The target was an acyl carrier protein from Streptomyces, with this sequence: MADSEPVMSEDEILGWLTERVGTLVSLPISQINPDIPYVEYGFDSVAALSLLGDIEGKFDLVLDPSIALEHSTLALMAEFLVAEQKEAVHS

The starting design was a 90-residue minibinder: SPRRLRRLRRRIIRRIMREIEREDRRRGLPPGQRPVEMRRVGNRLHLRARDGVRYVVPIEPEEIEAADIVVRRFHIFHPYFERVERERNQ

Predicted structure:
């Protein structure tokens, strides 16, 4: 039995991101497509600040804002975060 | 502390979002006005949307350092979202 902090799977991270973005843009999660750039849902700079802050808090990270620009879909962001999570465990 | 600054940044961002929503409703504007400028002057953050709508968000003295970080991050994001918006709506 694992007794350490649970590691989130890529799908779990994607679900969490989808819920956060849905809240930020006021859309049901069923209307969030993780393969479409999140700016297409009306995402703006303030929403981006909020999402980045949520990610930093959830994963105990300090992220350069460029990360949100480079990973322009929720699926890409989830892929980045699962890799970051694995790097922290193995370092 | 880094965790305290992170909490203060998130608190400020939530306050910004609430103020935008409140002021948009008060003025009869549709939700989702998109700020294009943010500046700190004393204990206040001043935001301006593209159509000229302005918002003023109070900050506490202990929030000043966190607020300056929020302002810097906003200006990193804003040029990117401005360009994407223009390309999407052409």
């Amino acid at each position: 039995m694992a007794d350490s902090e649970p590691v989130m799977s890529e799908d779990e991270i994607l679900g969490w991101l989808t819920e956060r973005v849905g809240t930020l843009v006021s859309l049901p999660i069923s209307q969030i497509n993780p393969d479409i750039p999140y700016v297409e849902y009306g995402f703006d700079s303030v929403a981006a600040l909020s999402l980045l802050g949520d990610i930093e808090g959830k994963f105990d990270l300090v992220l350069d804002p460029s990360i949100a620009l480079e990973h322009s879909t929720l699926a890409l962001m989830a892929e980045f975060l699962v890799a970051e999570q694995k790097e922290a465990v193995h370092s | 502390s880094p965790r305290r600054l992170r909490r203060l940044r998130r608190r400020i961002i939530r306050r910004i979002m609430r103020e935008i929503e409140r002021e948009d409703r008060r003025r009869g504007l549709p939700p989702g006005q998109r700020p294009v400028e943010m500046r700190r002057v004393g204990n206040r953050l001043h935001l301006r949307a593209r159509d000229g709508v302005r918002y003023v968000v109070p900050i506490e003295p202990e929030e000043i350092e966190a607020a300056d970080i929020v302002v810097r991050r906003f200006h990193i994001f804003h040029p990117y979202f401005e360009r994407v918006e223009r390309e999407r709506n052409q």

The site centered on a target helix bearing Ser45, Val46, Ala48, Leu49 and Leu52. Target Val39, Pro65 and Leu69 extended this largely nonpolar surface, while Asp54, Glu56 and Asp60 formed an acidic edge. The binder's first helix presented arginines to that edge and aliphatic side chains to the central helix, and its second helix supplied a row of aromatic rings.

All structures and binding outcomes here were computed rather than measured. Each variant was compared with the parent sequence, meaning the best design up to that point.

## Variant 1: R10I/R73Q

The predicted outcome of R10I/R73Q was a complex of about unchanged stability. On the binder's first helix, Ile10 still lay against target Gly53 but could not keep arginine's salt bridge to Asp54, which paired with binder Arg14 instead. On the second helix, Gln73 retained target Leu49 and Pro65 while giving up Leu52 and the bridge to Glu56. Neither original bridge seemed essential, although Arg14 may have compensated for one. The parent sequence was kept.

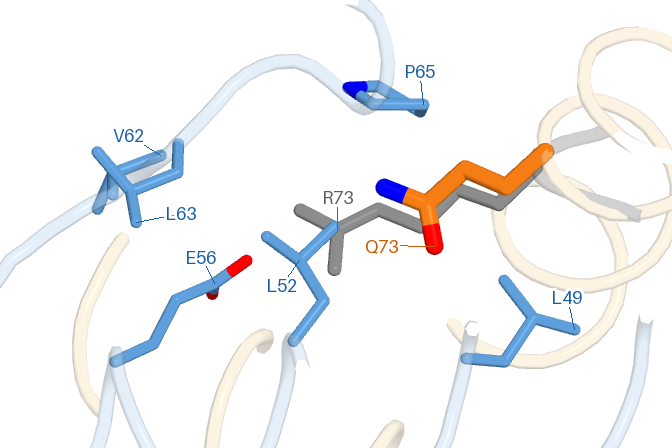
R73Q is shown near target Leu49, Leu52, Glu56 and Pro65, with the old side chain gray, the new one orange and target residues blue. Only one of the repeated predictions is pictured each time, with dashes for its possible hydrogen bonds; the description keeps to bonds found in a majority of the models.

## Variant 2: I13L/R88Y

The takeaway for I13L/R88Y was that predicted binding deteriorated. Binder Leu13, in the first helix, touched target Leu49 and Ser50 as isoleucine had. Near the binder's C terminus, Arg88 had only grazed target Val39 and Glu40, whereas tyrosine rested on Pro37 and Glu40. Other contacts formed too, but binder Ile76, Phe77 and Phe81 lost target Pro65, Leu52 and Ser45, respectively. Either substitution might have shifted the second helix, and neither was retained.

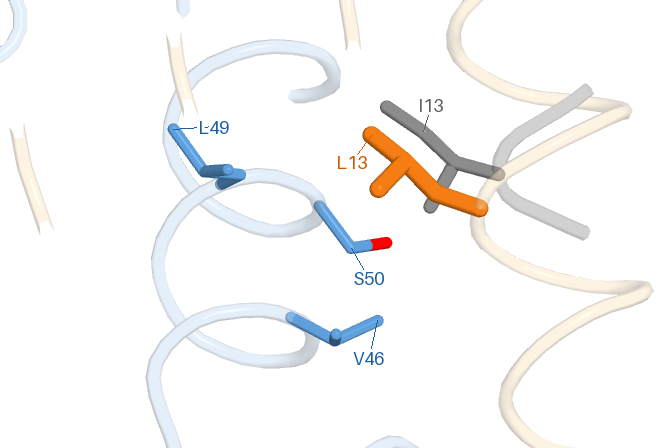
I13L is shown beside target Val46, Leu49 and Ser50.

## Variant 3: R6E/M17I

In the model, R6E/M17I appeared to leave the binder no better or worse at binding the target. Reversing the charge at binder position 6 removed a salt bridge to target Asp60, but the glutamate stayed against Glu56 and hydrogen-bonded to the Gly57 backbone. Farther along the first helix, Ile17 kept methionine's contact with target Val46 but not Leu24. Both losses seemed tolerable, and the parent sequence stood.

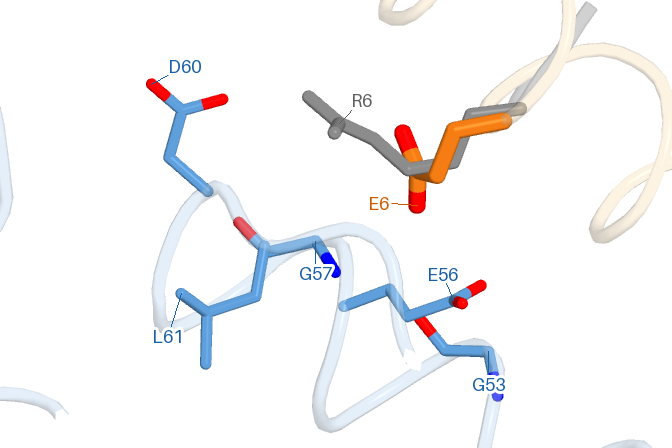
R6E is shown with target Glu56, Gly57 and Asp60.

## Variant 4: R9H/M17H

When R9H/M17H went into the binder, predicted affinity fell. Binder Arg9 had paired with target Glu56, and Met17 had covered target Leu24 and Val46. Neither histidine made a lasting contact, and binder Arg10 also lost its bridge to target Asp54. Histidine is shorter than arginine, usually uncharged and more polar than methionine, so it plausibly suited neither role. The pair was dropped.

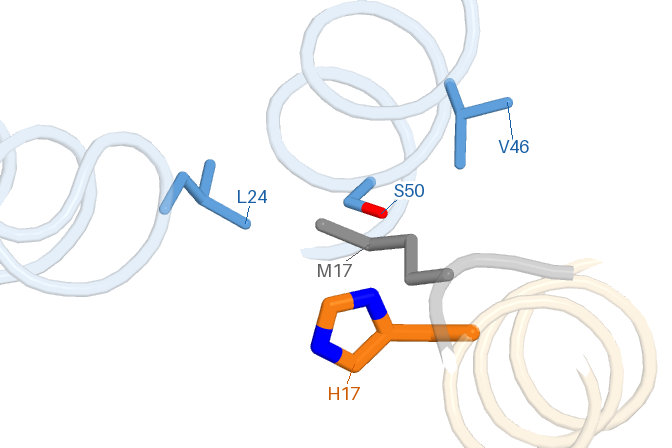
M17H is shown near target Leu24, Val46 and Ser50.

## Variant 5: R6P/Y80F

As modelled, R6P/Y80F left the stability of the complex essentially unchanged. Binder Pro6 gave up arginine's contacts with target Glu56 and Asp60, and the bridge from binder Arg10 to target Asp54 disappeared. On the second helix, Phe80 kept target Leu69 and added Val39, suggesting that the tyrosine hydroxyl was dispensable. Proline may have been tolerated because it sat near the start of its helix. The parent sequence remained in place.

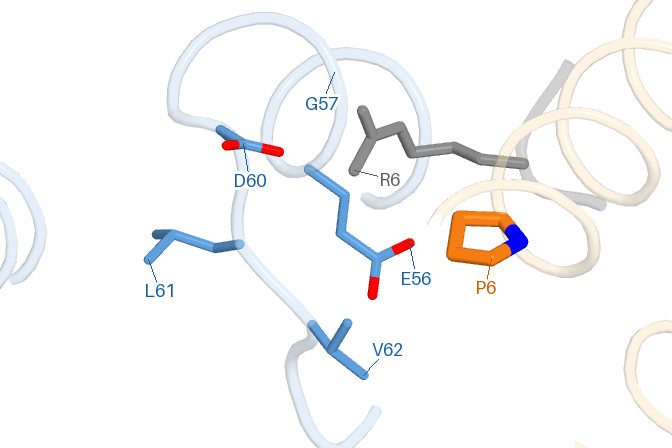
R6P is shown beside target Glu56, Gly57 and Asp60.

## Variant 6: I16K/Y80Q

For I16K/Y80Q, the takeaway was a sharp deterioration in predicted binding. Binder Ile16 and Tyr80 had covered target Val46 and Leu69, respectively. The variant could not be placed reliably on the target, so its new contacts were unknown. Putting charged or polar groups against nonpolar surface from both helices at once was a likely cause, though the two effects could not be separated. Both substitutions were discarded.

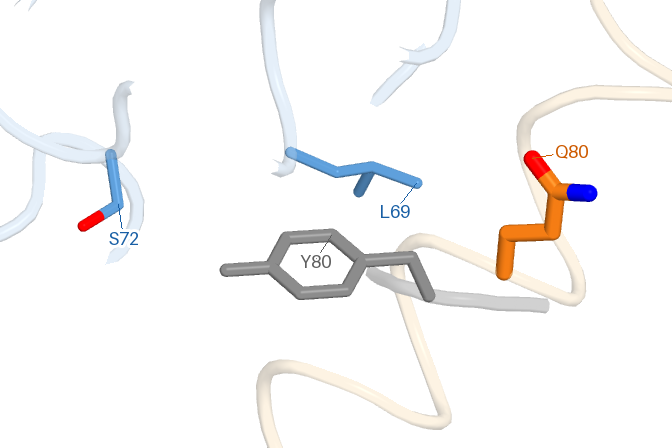
Y80Q is shown with target Leu69 and Ser72.

## Variant 7: F77T/H78S

In the model, F77T/H78S appeared to make little difference to binding. Binder Phe77, in the second helix, had spanned target Ser45, Ala48, Leu49, Leu52, Pro65, Ala68 and Leu69. Threonine kept Pro65 and Leu69 and hydrogen-bonded to Ser45, which binder position 78 only brushed before and after. Binder Phe74 gained a backbone hydrogen bond to target Ser45 and contact with Val46. These gains may have offset the surprising loss of so central a ring. The parent sequence was kept.

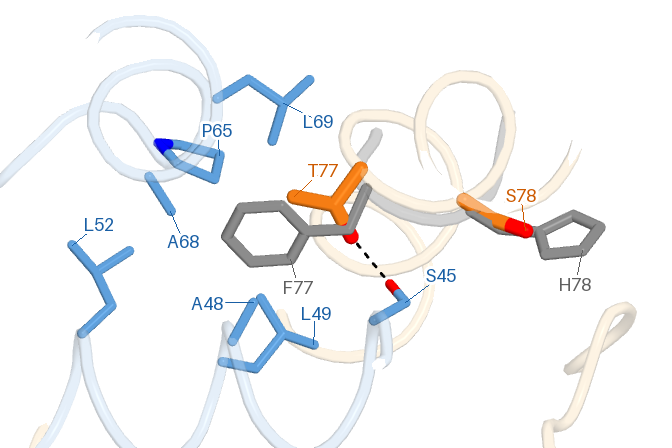
F77T/H78S is shown among target Ser45, Leu49, Leu52, Pro65 and Leu69.

## Variant 8: I76V/F81M

With I76V/F81M in the binder's second helix, predicted affinity held. The smaller Val76 still reached target Pro65. Binder Phe81 had nestled among target Val39, Phe43, Asp44, Ser45 and Ala48, whereas methionine retained only Val39. A flexible nonpolar side chain thus seemed an adequate stand-in for the ring, but the variant did not displace the parent sequence.

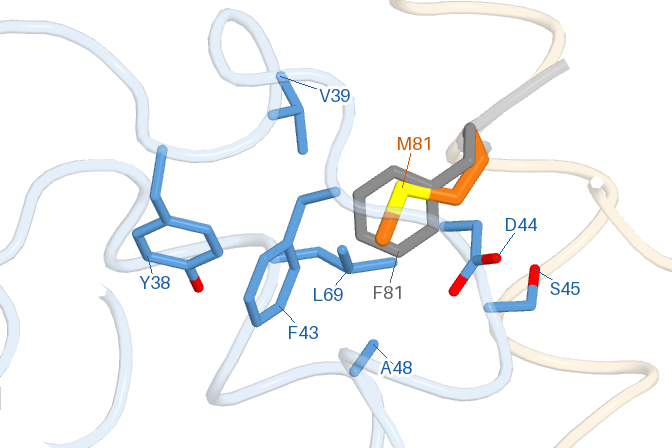
F81M is shown with target Val39, Phe43, Asp44, Ser45 and Ala48.

## Variant 9: R73F/F81W

The computed outcome of R73F/F81W was a less stable complex. Binder Phe73 kept target Leu49 and Pro65 but lost Leu52 and the Glu56 salt bridge. Binder Trp81 kept target Val39, Phe43 and Asp44 but lost Ser45 and Ala48. Between them, binder Phe74, Ile76 and Phe77 also shed contacts, as though the bulky new rings kept the helix from settling. The variant was set aside.

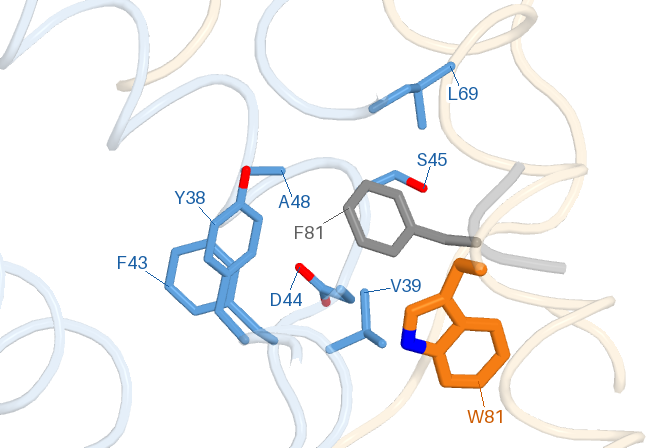
F81W is shown near target Val39, Phe43, Asp44, Ser45 and Ala48.

## Variant 10: R10P/M38A

The takeaway for R10P/M38A was weaker predicted binding. Binder Pro10 stayed against target Gly53 without the bridge to Asp54, and binder Arg6 picked up target Val62. In the binder's first strand, Ala38 lost methionine's faint contact with target Leu49. Since variants 1 and 5 had tolerated losing the Arg10 bridge, likelier causes were a proline well inside the helix or poorer internal packing around the alanine. Neither change was kept.

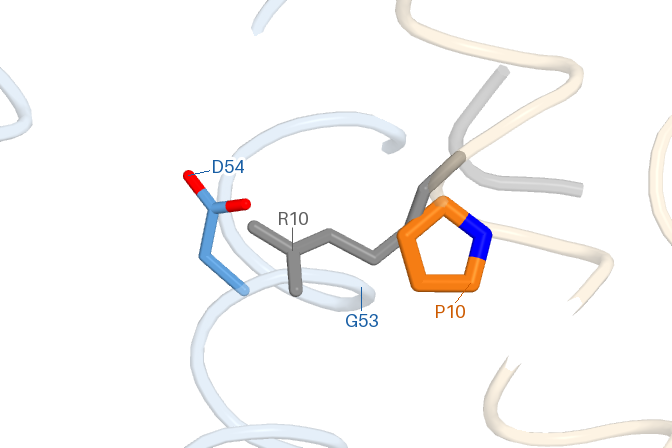
R10P is shown beside target Gly53 and Asp54.

## Variant 11: I13V/V53T

In the model, I13V/V53T appeared to leave the binder better at binding the target. Binder Val13 preserved isoleucine's contacts with target Leu49 and Ser50, while position 53, in the binder's third strand, had no stable contact before or after. Binder His78 gained a backbone hydrogen bond to target Ser45. A smaller residue at 13 may have let the helices seat better, consistent with the setback in the leucine variant, but V53T could also have contributed. This variant became the parent sequence.

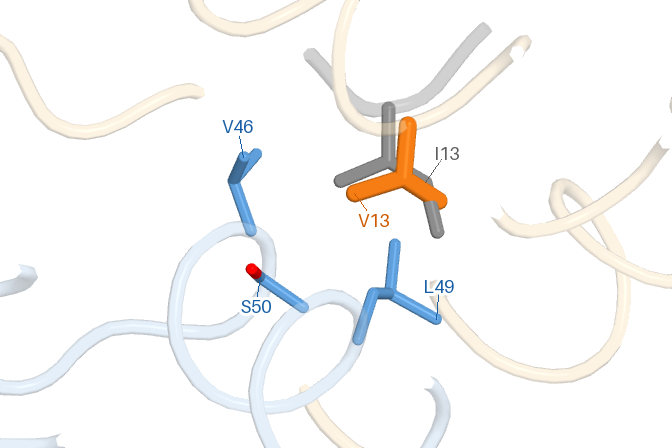
I13V is shown with target Val46, Leu49 and Ser50.

## Variant 12: R10M/M38L

When R10M/M38L was introduced, expected affinity held. Binder Met10 kept target Gly53 without bridging to Asp54, and Leu38 no longer grazed target Leu49. Contacts also shifted around binder Arg6, and Tyr80 reached target Val39. The direct losses matched those of variant 10, supporting the idea that proline or alanine had disturbed the binder's own structure there. The parent sequence did not change.

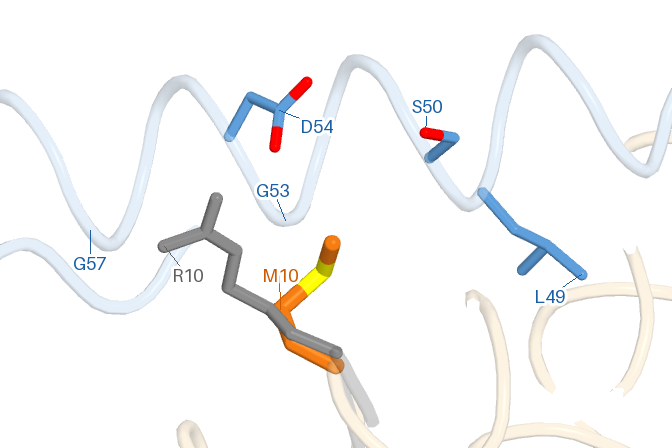
R10M is shown near target Ser50, Gly53, Asp54 and Gly57.

## Variant 13: R14E/R27L

The modelled outcome of R14E/R27L was a complex about as stable as before. Neither first-helix position engaged the target consistently with either side chain, and the only gain was between binder Tyr80 and target Val39. Positive charge at these positions seemed unnecessary despite the acidic target. The pair was not carried forward.

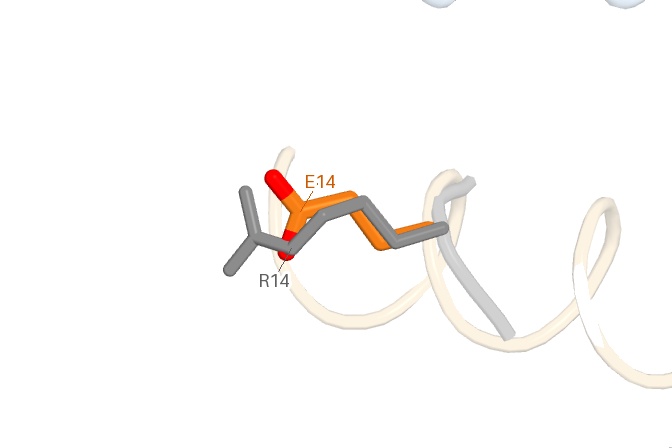
R14E is shown with no target residue close enough to draw.

## Variant 14: R27L/P79R

For R27L/P79R, the takeaway was that predicted binding improved. Neither binder position 27 nor position 79 made a lasting target contact before or after. Binder Met17 lost target Leu24, and binder Arg73 lost target Leu49 and a hydrogen bond to the Leu63 backbone, so the contacts did not explain the gain. Replacing a proline may have steadied the second helix, especially as R27L had brought no benefit alongside R14E, but P79R was never tested alone. Both substitutions entered the parent sequence.

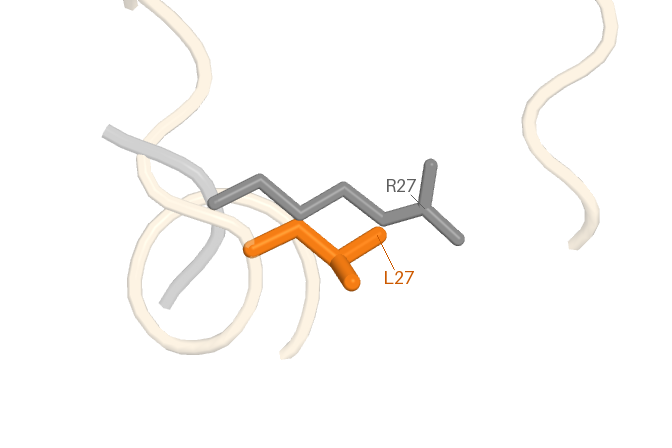
R27L is shown without target residues, none being near enough to include.

## Variant 15: M17L/Y80P

In the model, M17L/Y80P appeared to leave the binder far worse at binding the target. Binder position 17 traded target Ser50 for Val46, which binder Ile16 then lost. Pro80 scarcely reached target Leu69, where tyrosine had rested. Proline lacks the backbone hydrogen-bond donor that a helix needs, so it may have harmed both shape and packing, although M17L could have shared the blame. Gains at binder Arg73 and Phe77 did not rescue the variant, and it was dropped.

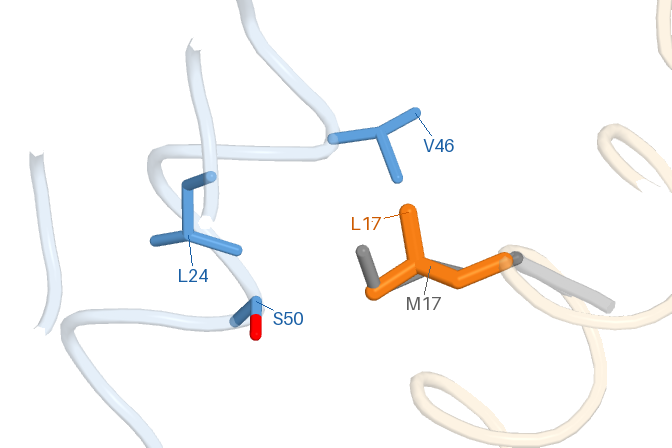
M17L is shown beside target Leu24, Val46 and Ser50.

## Variant 16: R73I/F81E

With R73I/F81E in the binder, predicted affinity fell steeply. Binder Ile73 kept target Pro65, exchanged Leu52 for Leu49 and lost the Glu56 bridge. Binder Glu81 hydrogen-bonded to target Ser45 but gave up the ring's packing against Val39, Asp44, Ser45 and Ala48. Because variant 1 had tolerated losing the same bridge, a carboxylate on partly nonpolar surface beside target Asp44 was the likelier problem, though this was not isolated. The parent sequence stood.

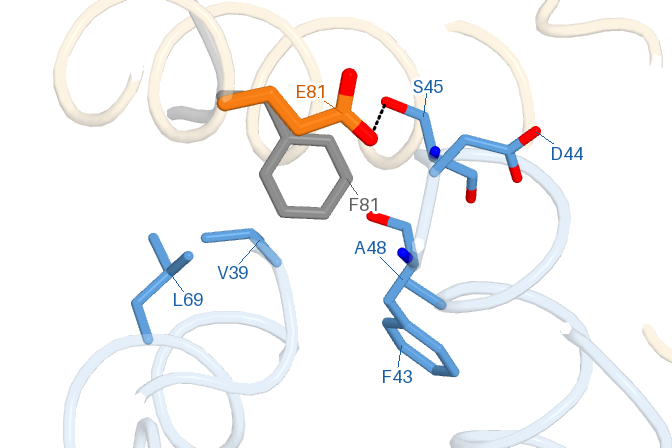
F81E is shown among target Val39, Asp44, Ser45 and Ala48.

## Variant 17: R3E/F81Y

The predicted outcome of R3E/F81Y was a destabilized complex. At the start of the first helix, Glu3 lost arginine's salt bridge to target Asp60. Binder Tyr81 touched target Val39, Asp44, Ser45 and Ala48 just as phenylalanine had, and binder Arg73 and Phe77 gained contacts. Charge repulsion at the acidic edge or the cost of burying a hydroxyl could each have accounted for the decline. Neither substitution was adopted.

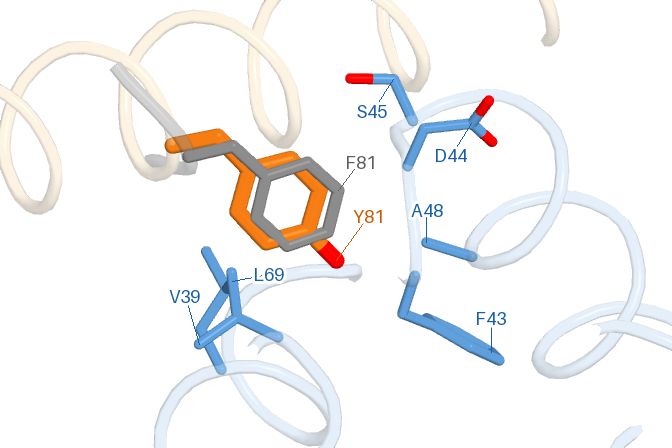
F81Y is shown with target Val39, Asp44, Ser45 and Ala48.

## The final design

The best design was variant 14, which carried I13V/R27L/V53T/P79R and was predicted to bind far better than the starting design, with a confidently modelled interface.

Its sequence was: SPRRLRRLRRRIVRRIMREIEREDRRLGLPPGQRPVEMRRVGNRLHLRARDGTRYVVPIEPEEIEAADIVVRRFHIFHRYFERVERERNQ

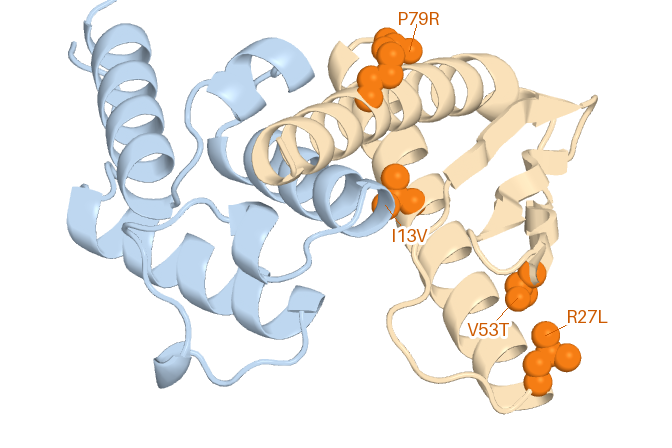
The whole final complex is shown with the target pale blue, the binder pale orange and the side chains that differ from the start as orange spheres.

The predictions favored nonpolar coverage of the target by two intact helices. On the binder's first helix, this meant a compact valine at 13 against target Leu49 and Ser50, isoleucine at 16 over target Val46, and methionine or isoleucine at 17. On the second, Phe74, Ile76 and Phe77 covered the surface around target Leu49 and Pro65, although valine at 76 and a hydrogen-bonding threonine at 77 were tolerated. Binder position 80 fared best with an aromatic ring over target Leu69, and position 81 with phenylalanine or methionine against target Val39.

Binder arginines complemented the acidic edge. Those at 6, 10 and 73 could be replaced in some variants without predicted cost, whereas those at 3 and 9 were removed only in variants that fared worse. Because every substitution came with a partner, the cautions remained inferences. The predictions favored avoiding proline within the helices at 10, 79 and 80, polar replacements at 16, 17 and 80, and a charged or larger side chain at 81.